Side-chain replacements in a nanobody against NADH-quinone oxidoreductase subunit C

The target is subunit C of bacterial NADH-quinone oxidoreductase, the respiratory enzyme also called complex I. The site is a largely helical surface with adjoining loops, where hydrophobic side chains lie among charged ones.

Target sequence: MTAKEIINLLESRLTDAIDASVPDGMHPHIRVKPDRLIGLCTFLKEDPALRFDLLRCITAVDYPQRNEIELSYDLVSIPHVHAIAVKVSLDRVDPRIESASGIWAAAEWHEREAWDMMGVKFLNHPDPRRILMPEDWTGHPLRKDYQDPAEYHGWEIKP

Starting nanobody sequence: QVQLQESGGGLVQPGGSLRLSCAASGSDFILYSMGWYRQAPGKQREQVATISPGGKAKYADSVKGRFTISRDNAKNTVYLQMNSLKPEDTAVYYCNATFPLGPSRREESWGQGTQVTVSS

Predicted starting complex, target first:
Amino acid sequence: MTAKEIINLLESRLTDAIDASVPDGMHPHIRVKPDRLIGLCTFLKEDPALRFDLLRCITAVDYPQRNEIELSYDLVSIPHVHAIAVKVSLDRVDPRIESASGIWAAAEWHEREAWDMMGVKFLNHPDPRRILMPEDWTGHPLRKDYQDPAEYHGWEIKP
Amino acid sequence: QVQLQESGGGLVQPGGSLRLSCAASGSDFILYSMGWYRQAPGKQREQVATISPGGKAKYADSVKGRFTISRDNAKNTVYLQMNSLKPEDTAVYYCNATFPLGPSRREESWGQGTQVTVSS
Repeated sequence: MTAKEIINLLESRLTDAIDASVPDGMHPHIRVKPDRLIGLCTFLKEDPALRFDLLRCITAVDYPQRNEIELSYDLVSIPHVHAIAVKVSLDRVDPRIESASGIWAAAEWHEREAWDMMGVKFLNHPDPRRILMPEDWTGHPLRKDYQDPAEYHGWEIKP
Repeated sequence: QVQLQESGGGLVQPGGSLRLSCAASGSDFILYSMGWYRQAPGKQREQVATISPGGKAKYADSVKGRFTISRDNAKNTVYLQMNSLKPEDTAVYYCNATFPLGPSRREESWGQGTQVTVSS
């Protein structure tokens, strides 16, 4: 199916889960409520016509003006050779969402990266340790208001 | 939340058949796992069969080969075909809709139940 066909199908059957959809253009996607993500992703993986068996990446984007962190789950079906993105908007102050690692094993690594860099907490993640920054590092380096700590383990950190 | 209404229960002789229906109203039915549970007098409610949003079915050992769960997403309805009924199948049968919010957190809805009695 094309991304437009998939998104139109989802819109025709879902009235509460979808906040917005962009069926056309360079990055076809749907935006869903955070508490509907796991159920939607389970359906997208399991439905025989959809079979989204590959999570290609999880991208986190900081929008300070909107007080949001946006997550984008880029999904691919290898059997059907189709793709879509699923997006969620999280509160920037305490961004939380359920881990998708129970649906796609690759989510475990992508979610650790998003936690490490953007501070998104993935609930029930099997290994929530940081992977790019040391565990005791202060802050999340890809946030737009981030400032390096003045010191790390007694070493001065200068621009 | 979805609201659930069961039908199709009744009195049947051993070896007979019944088809239970559960009509769901509300939104986003296709995202829910659907199931049938039963409770005999004096016993705990037990899972009979479940069907995932993608159509994968699971059965209790006591009903495998005799019961079939199916769903019609266009009609927002789940069915339980019960064949070769036994007196121990006598119970109130409940429809359940479950949406996973996380590994330990779920949104659940239950129907009011329909009585199935298997007796000569």

Every structure here is computed and every outcome is inferred from those models, with nothing measured. Residues are numbered sequentially along each chain, without an antibody numbering scheme.

In the starting model, Ile30 and Leu31 of the binder's CDR1 loop rest on target Leu14 and Phe43, and Pro53 of CDR2 also meets Phe43. CDR3 runs past target Asp35, Arg36 and Gly39 toward Glu98. Each candidate carries one replacement in the binder and is compared with the parent sequence, meaning the best design so far.

The replacement p.Asp28Ser, in CDR1, is predicted to be strongly deleterious. Asp28 lies against target Leu14 and Asp16 and hydrogen bonds to the backbone of Thr15, Asp16 and Ala17. Serine removes the like charge near Asp16, but the nanobody can no longer be placed reliably. A lone hydroxyl probably cannot stand in for a carboxylate that engages several backbone groups.

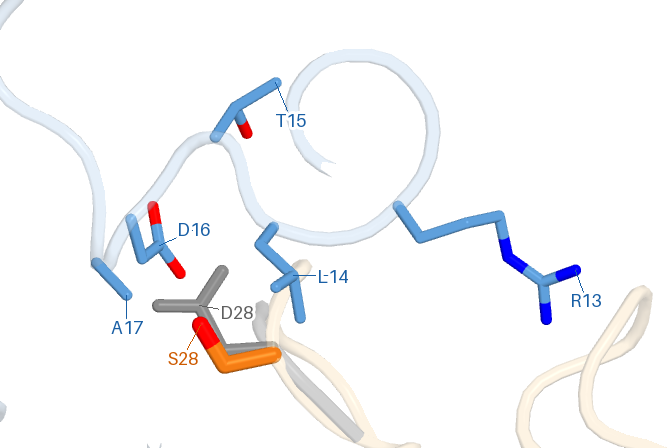
The p.Asp28Ser replacement beside target Arg13 to Ala17, with the old side chain gray, the new one orange and target residues blue. The close-ups each come from a single predicted structure, whose polar contacts are dashed; only those that persist from model to model count as bonds in the text.

In CDR3, p.Gly102His ranks far worse. Gly102 only grazes target Glu98, yet with histidine the model settles on no convincing arrangement. So slight a contact does not explain the loss, though the loop may need glycine's small size or backbone freedom.

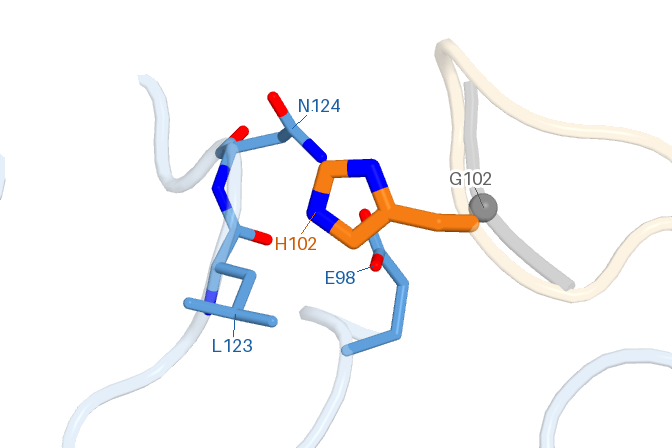
The p.Gly102His variant laid onto the parent's pose, near target Glu98, Leu123 and Asn124.

With p.Asp28Ile, predicted binding is sharply reduced, and the binder's position becomes uncertain. Isoleucine might in principle pack against target Leu14, but its hydrocarbon side chain can make none of aspartate's hydrogen bonds to the target backbone.

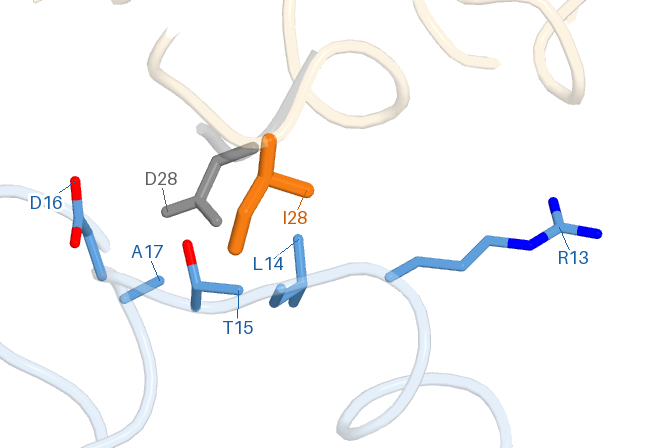
The p.Asp28Ile variant superimposed on the parent's pose, beside target Arg13 to Ala17.

The candidate carrying p.Leu101Ile, in CDR3, is a poorer predicted binder. Both isomers lie against target Asp35, so the contacts leave the difference unexplained. Branching closer to the backbone may suit this loop less well.

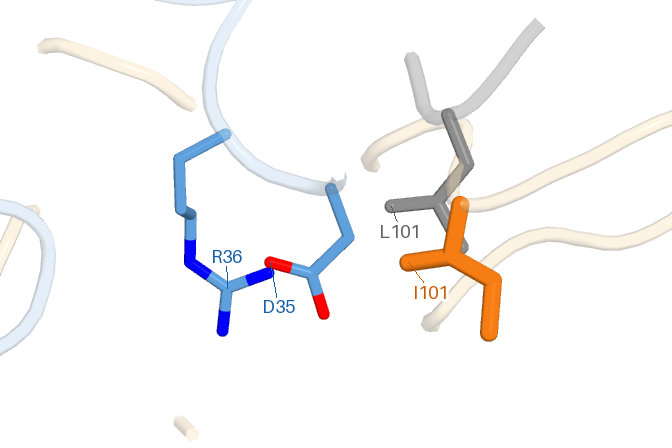
The p.Leu101Ile replacement with target Asp35 and Arg36.

One residue earlier, p.Pro100Gly is predicted to impair binding. Proline sits on target Gly39, whereas glycine merely brushes Ile38 and Glu98. Binder Leu101 gains a backbone hydrogen bond to target Glu98 but loses its packing on Asp35, and binder Phe99 loses its contact with Gly39. The rigid proline ring probably both covers the helix and positions its neighbours.

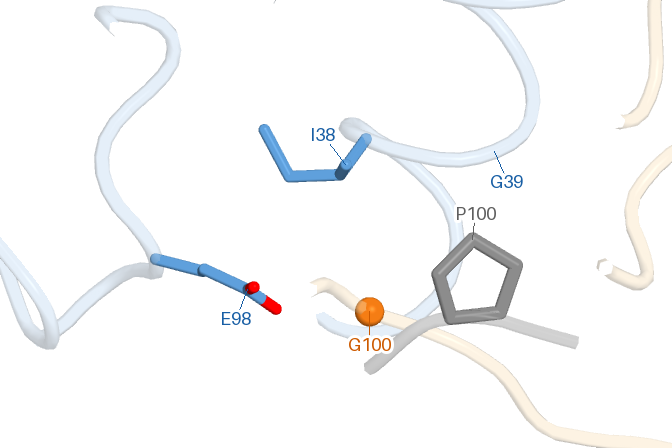
The p.Pro100Gly replacement with target Ile38, Gly39 and Glu98.

The charge reversal p.Asp28Lys ranks far worse and yields no dependable model of the complex. A positive charge might seem a good partner for target Asp16, but lysine's ammonium group cannot accept hydrogen bonds from backbone amides. Those bonds appear to matter more than relief of the repulsion.

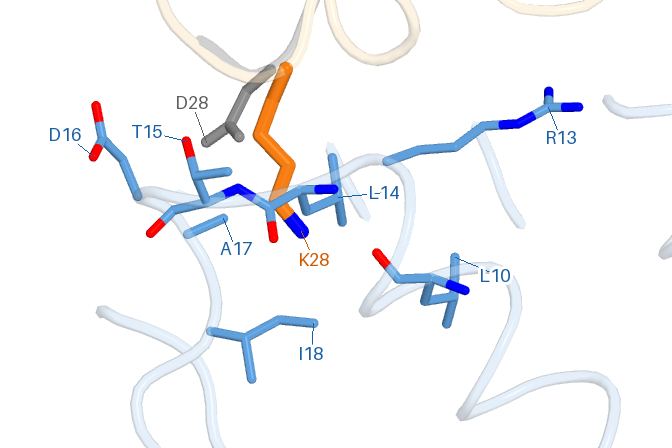
The p.Asp28Lys variant laid onto the parent's pose, with target Leu10 and Arg13 to Ile18.

Enlarging an aromatic residue of CDR3 with p.Phe99Trp is predicted to be neutral. Phenylalanine contacts target Arg36 and Gly39. Tryptophan keeps only Arg36, and the salt bridge from binder Glu107 to that arginine disappears. The contacts do not show what offsets these losses, and the parent sequence retains phenylalanine.

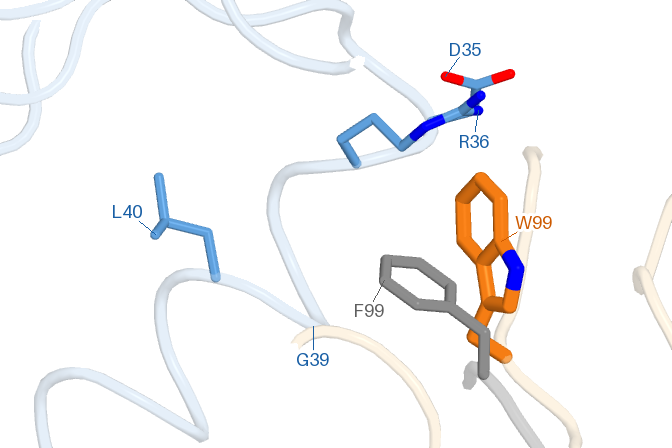
The p.Phe99Trp replacement with target Asp35, Arg36, Gly39 and Leu40.

After p.Leu101Gly, predicted binding is essentially unchanged. Leucine's packing against target Asp35 gives way to glancing contacts with Asp35 and Glu98, and binder Phe99 comes off target Gly39. The leucine side chain thus seems to contribute little, although the replacement is not carried forward.

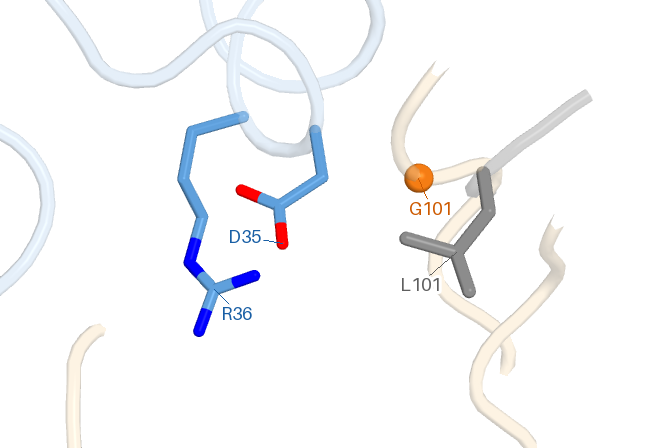
The p.Leu101Gly replacement beside target Asp35 and Arg36.

At the same position, p.Leu101Phe is predicted to be severely deleterious. Where leucine lay on target Asp35, phenylalanine leaves the whole docking arrangement in doubt. Since glycine is tolerated, the likely difficulty is accommodating a large, rigid ring beside the target helix.

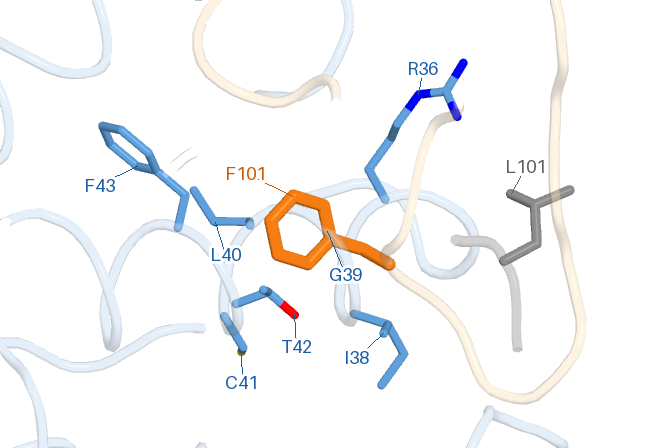
The p.Leu101Phe variant superimposed on the parent's pose, near target Arg36 and Ile38 to Phe43.

In CDR2, p.Ala57Thr is predicted to improve binding. Neither residue touches the target consistently, so the effect is presumably indirect. Binder Pro100 gains a backbone-to-backbone hydrogen bond with target Gly39, while binder Ser52 loses its hydrogen bond to target Glu46, which suggests a small shift in how the nanobody sits. Thr57 enters the parent sequence.

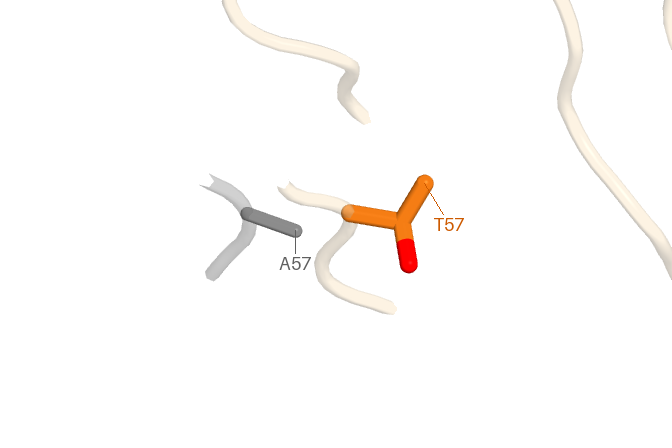
The p.Ala57Thr replacement, with no target residue near enough to be drawn.

On this new background, p.Arg105Gly gives a much poorer predicted binder. Arg105, in CDR3, forms a salt bridge with target Glu98, and with glycine no reliable complex emerges. The lost charge pair and a looser loop could both contribute.

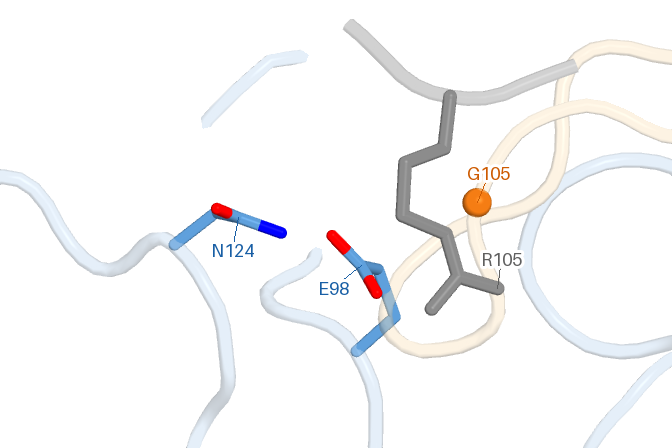
The p.Arg105Gly variant laid onto the parent's pose, near target Glu98 and Asn124.

The CDR2 replacement p.Gly54Val is predicted to be strongly beneficial. Glycine makes no lasting contact, whereas valine nestles against target Glu46, Asp47 and Pro48, where a helix gives way to a loop. Even acidic residues offer carbon atoms for packing, and a compact nonpolar group here plausibly extends the neighbouring contact between binder Pro53 and target Phe43. Val54 joins Thr57 in the parent sequence.

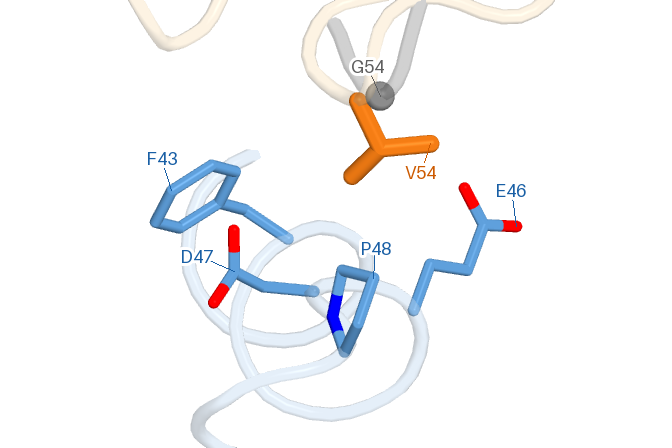
The p.Gly54Val replacement with target Phe43, Glu46, Asp47 and Pro48.

Made again in this parent sequence, p.Phe99Trp ranks far worse. Tryptophan now keeps both contacts, with target Arg36 and Gly39, and binder Leu101 gains packing on Asp35. However, binder Tyr32 loses the hydrogen bond it makes to Arg36 in this parent. The larger ring may disturb the arginine's polar partners, since one is lost on each background. A replacement that is neutral in one sequence need not be so in another.

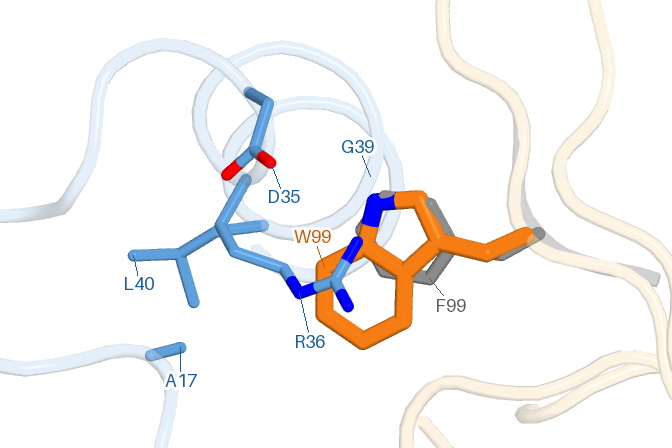
The p.Phe99Trp replacement with target Ala17, Asp35, Arg36, Gly39 and Leu40.

With p.Leu101Asn, predicted binding is greatly reduced. Leucine in this parent only skims target Asp35, Arg36, Ile38 and Glu98. Asparagine packs against Asp35 and hydrogen bonds to the backbone of Asp35 and Ile38. Meanwhile, target Arg36 loses its bond to binder Tyr32, and target Glu98 loses both the packing of Pro103 and the salt bridge from Arg105. The new bonds may draw CDR3 away from more valuable interactions.

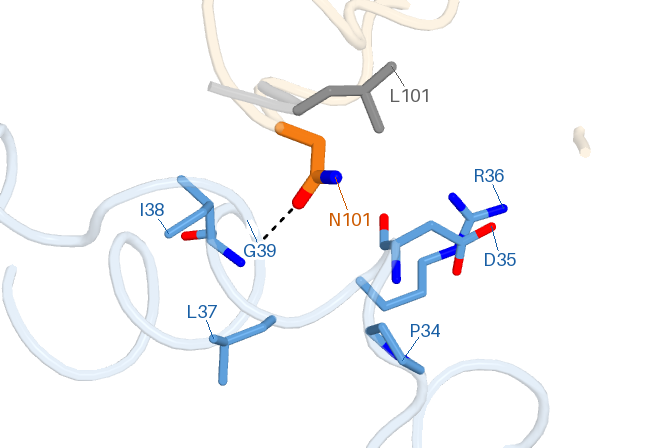
The p.Leu101Asn replacement beside target Pro34 to Gly39.

The replacement p.Phe99Asp is predicted to impair binding severely. Aspartate could in principle pair with target Arg36, but the binder finds no well-defined position. A short, charged group is probably a poor substitute for a ring that covers Arg36 and Gly39.

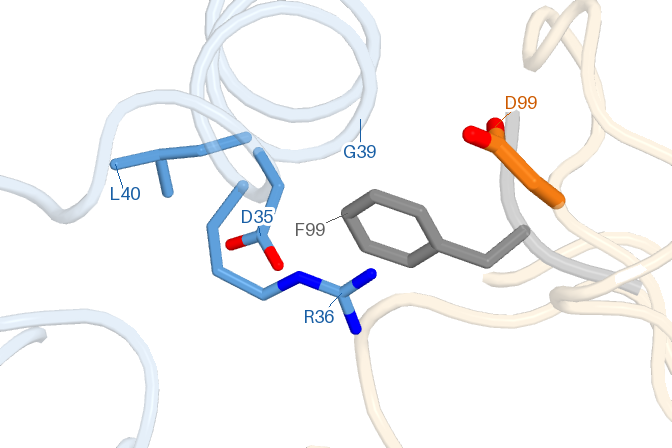
The p.Phe99Asp variant superimposed on the parent's pose, with target Asp35, Arg36, Gly39 and Leu40.

In CDR1, p.Asp28Arg ranks far worse. Asp28 here hydrogen bonds to target Thr15 in addition to its bonds with the backbone of Thr15 to Ala17, while the arginine candidate has no trustworthy placement. Arginine is long and donates hydrogen bonds, where this target loop appears to call for a short acceptor.

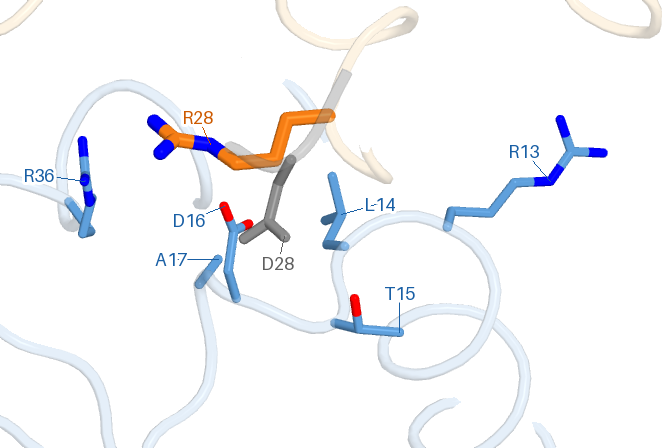
The p.Asp28Arg replacement with target Arg13 to Ala17 and Arg36.

The best design overall combines p.Gly54Val and p.Ala57Thr. It ranks far better than the starting nanobody, and its interface is modelled with confidence.

Final sequence: QVQLQESGGGLVQPGGSLRLSCAASGSDFILYSMGWYRQAPGKQREQVATISPVGKTKYADSVKGRFTISRDNAKNTVYLQMNSLKPEDTAVYYCNATFPLGPSRREESWGQGTQVTVSS

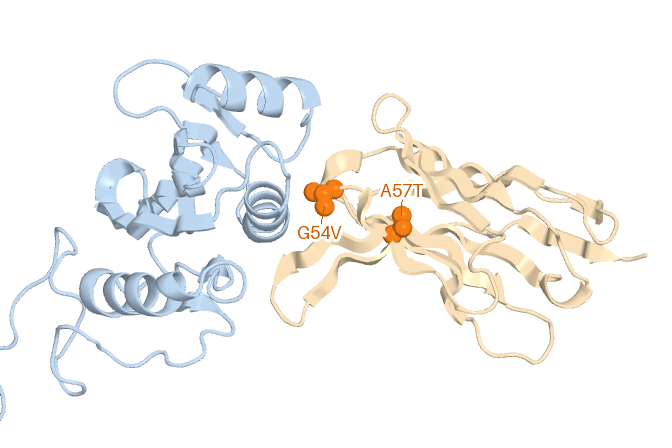
The final complex, with the target pale blue, the binder pale orange and the side chains that differ from the start as orange spheres.

Against this target, the predictions favor aspartate at binder position 28, bonded to the backbone of target Thr15 to Ala17 despite the nearby like charge. They favor a compact nonpolar side chain, valine, at position 54 against target Glu46 to Pro48, and threonine at 57, which seems to act indirectly. Binder Ile30, Leu31 and Pro53 cover the hydrophobic patch around target Leu14 and Phe43, although no replacement tests them.

In CDR3, the predictions favor phenylalanine at 99 and proline at 100 over target Gly39, glycine at 102, and arginine at 105 opposite target Glu98, with binder Tyr32 and Glu107 engaging target Arg36. Position 101 tolerates glycine in the starting sequence, but isoleucine there reduces predicted binding, and phenylalanine or asparagine reduces it greatly. The models also argue against serine, isoleucine or a positive charge at 28, against aspartate or tryptophan at 99, and against new local hydrogen bonds that come at the expense of existing contacts with target Arg36 and Glu98.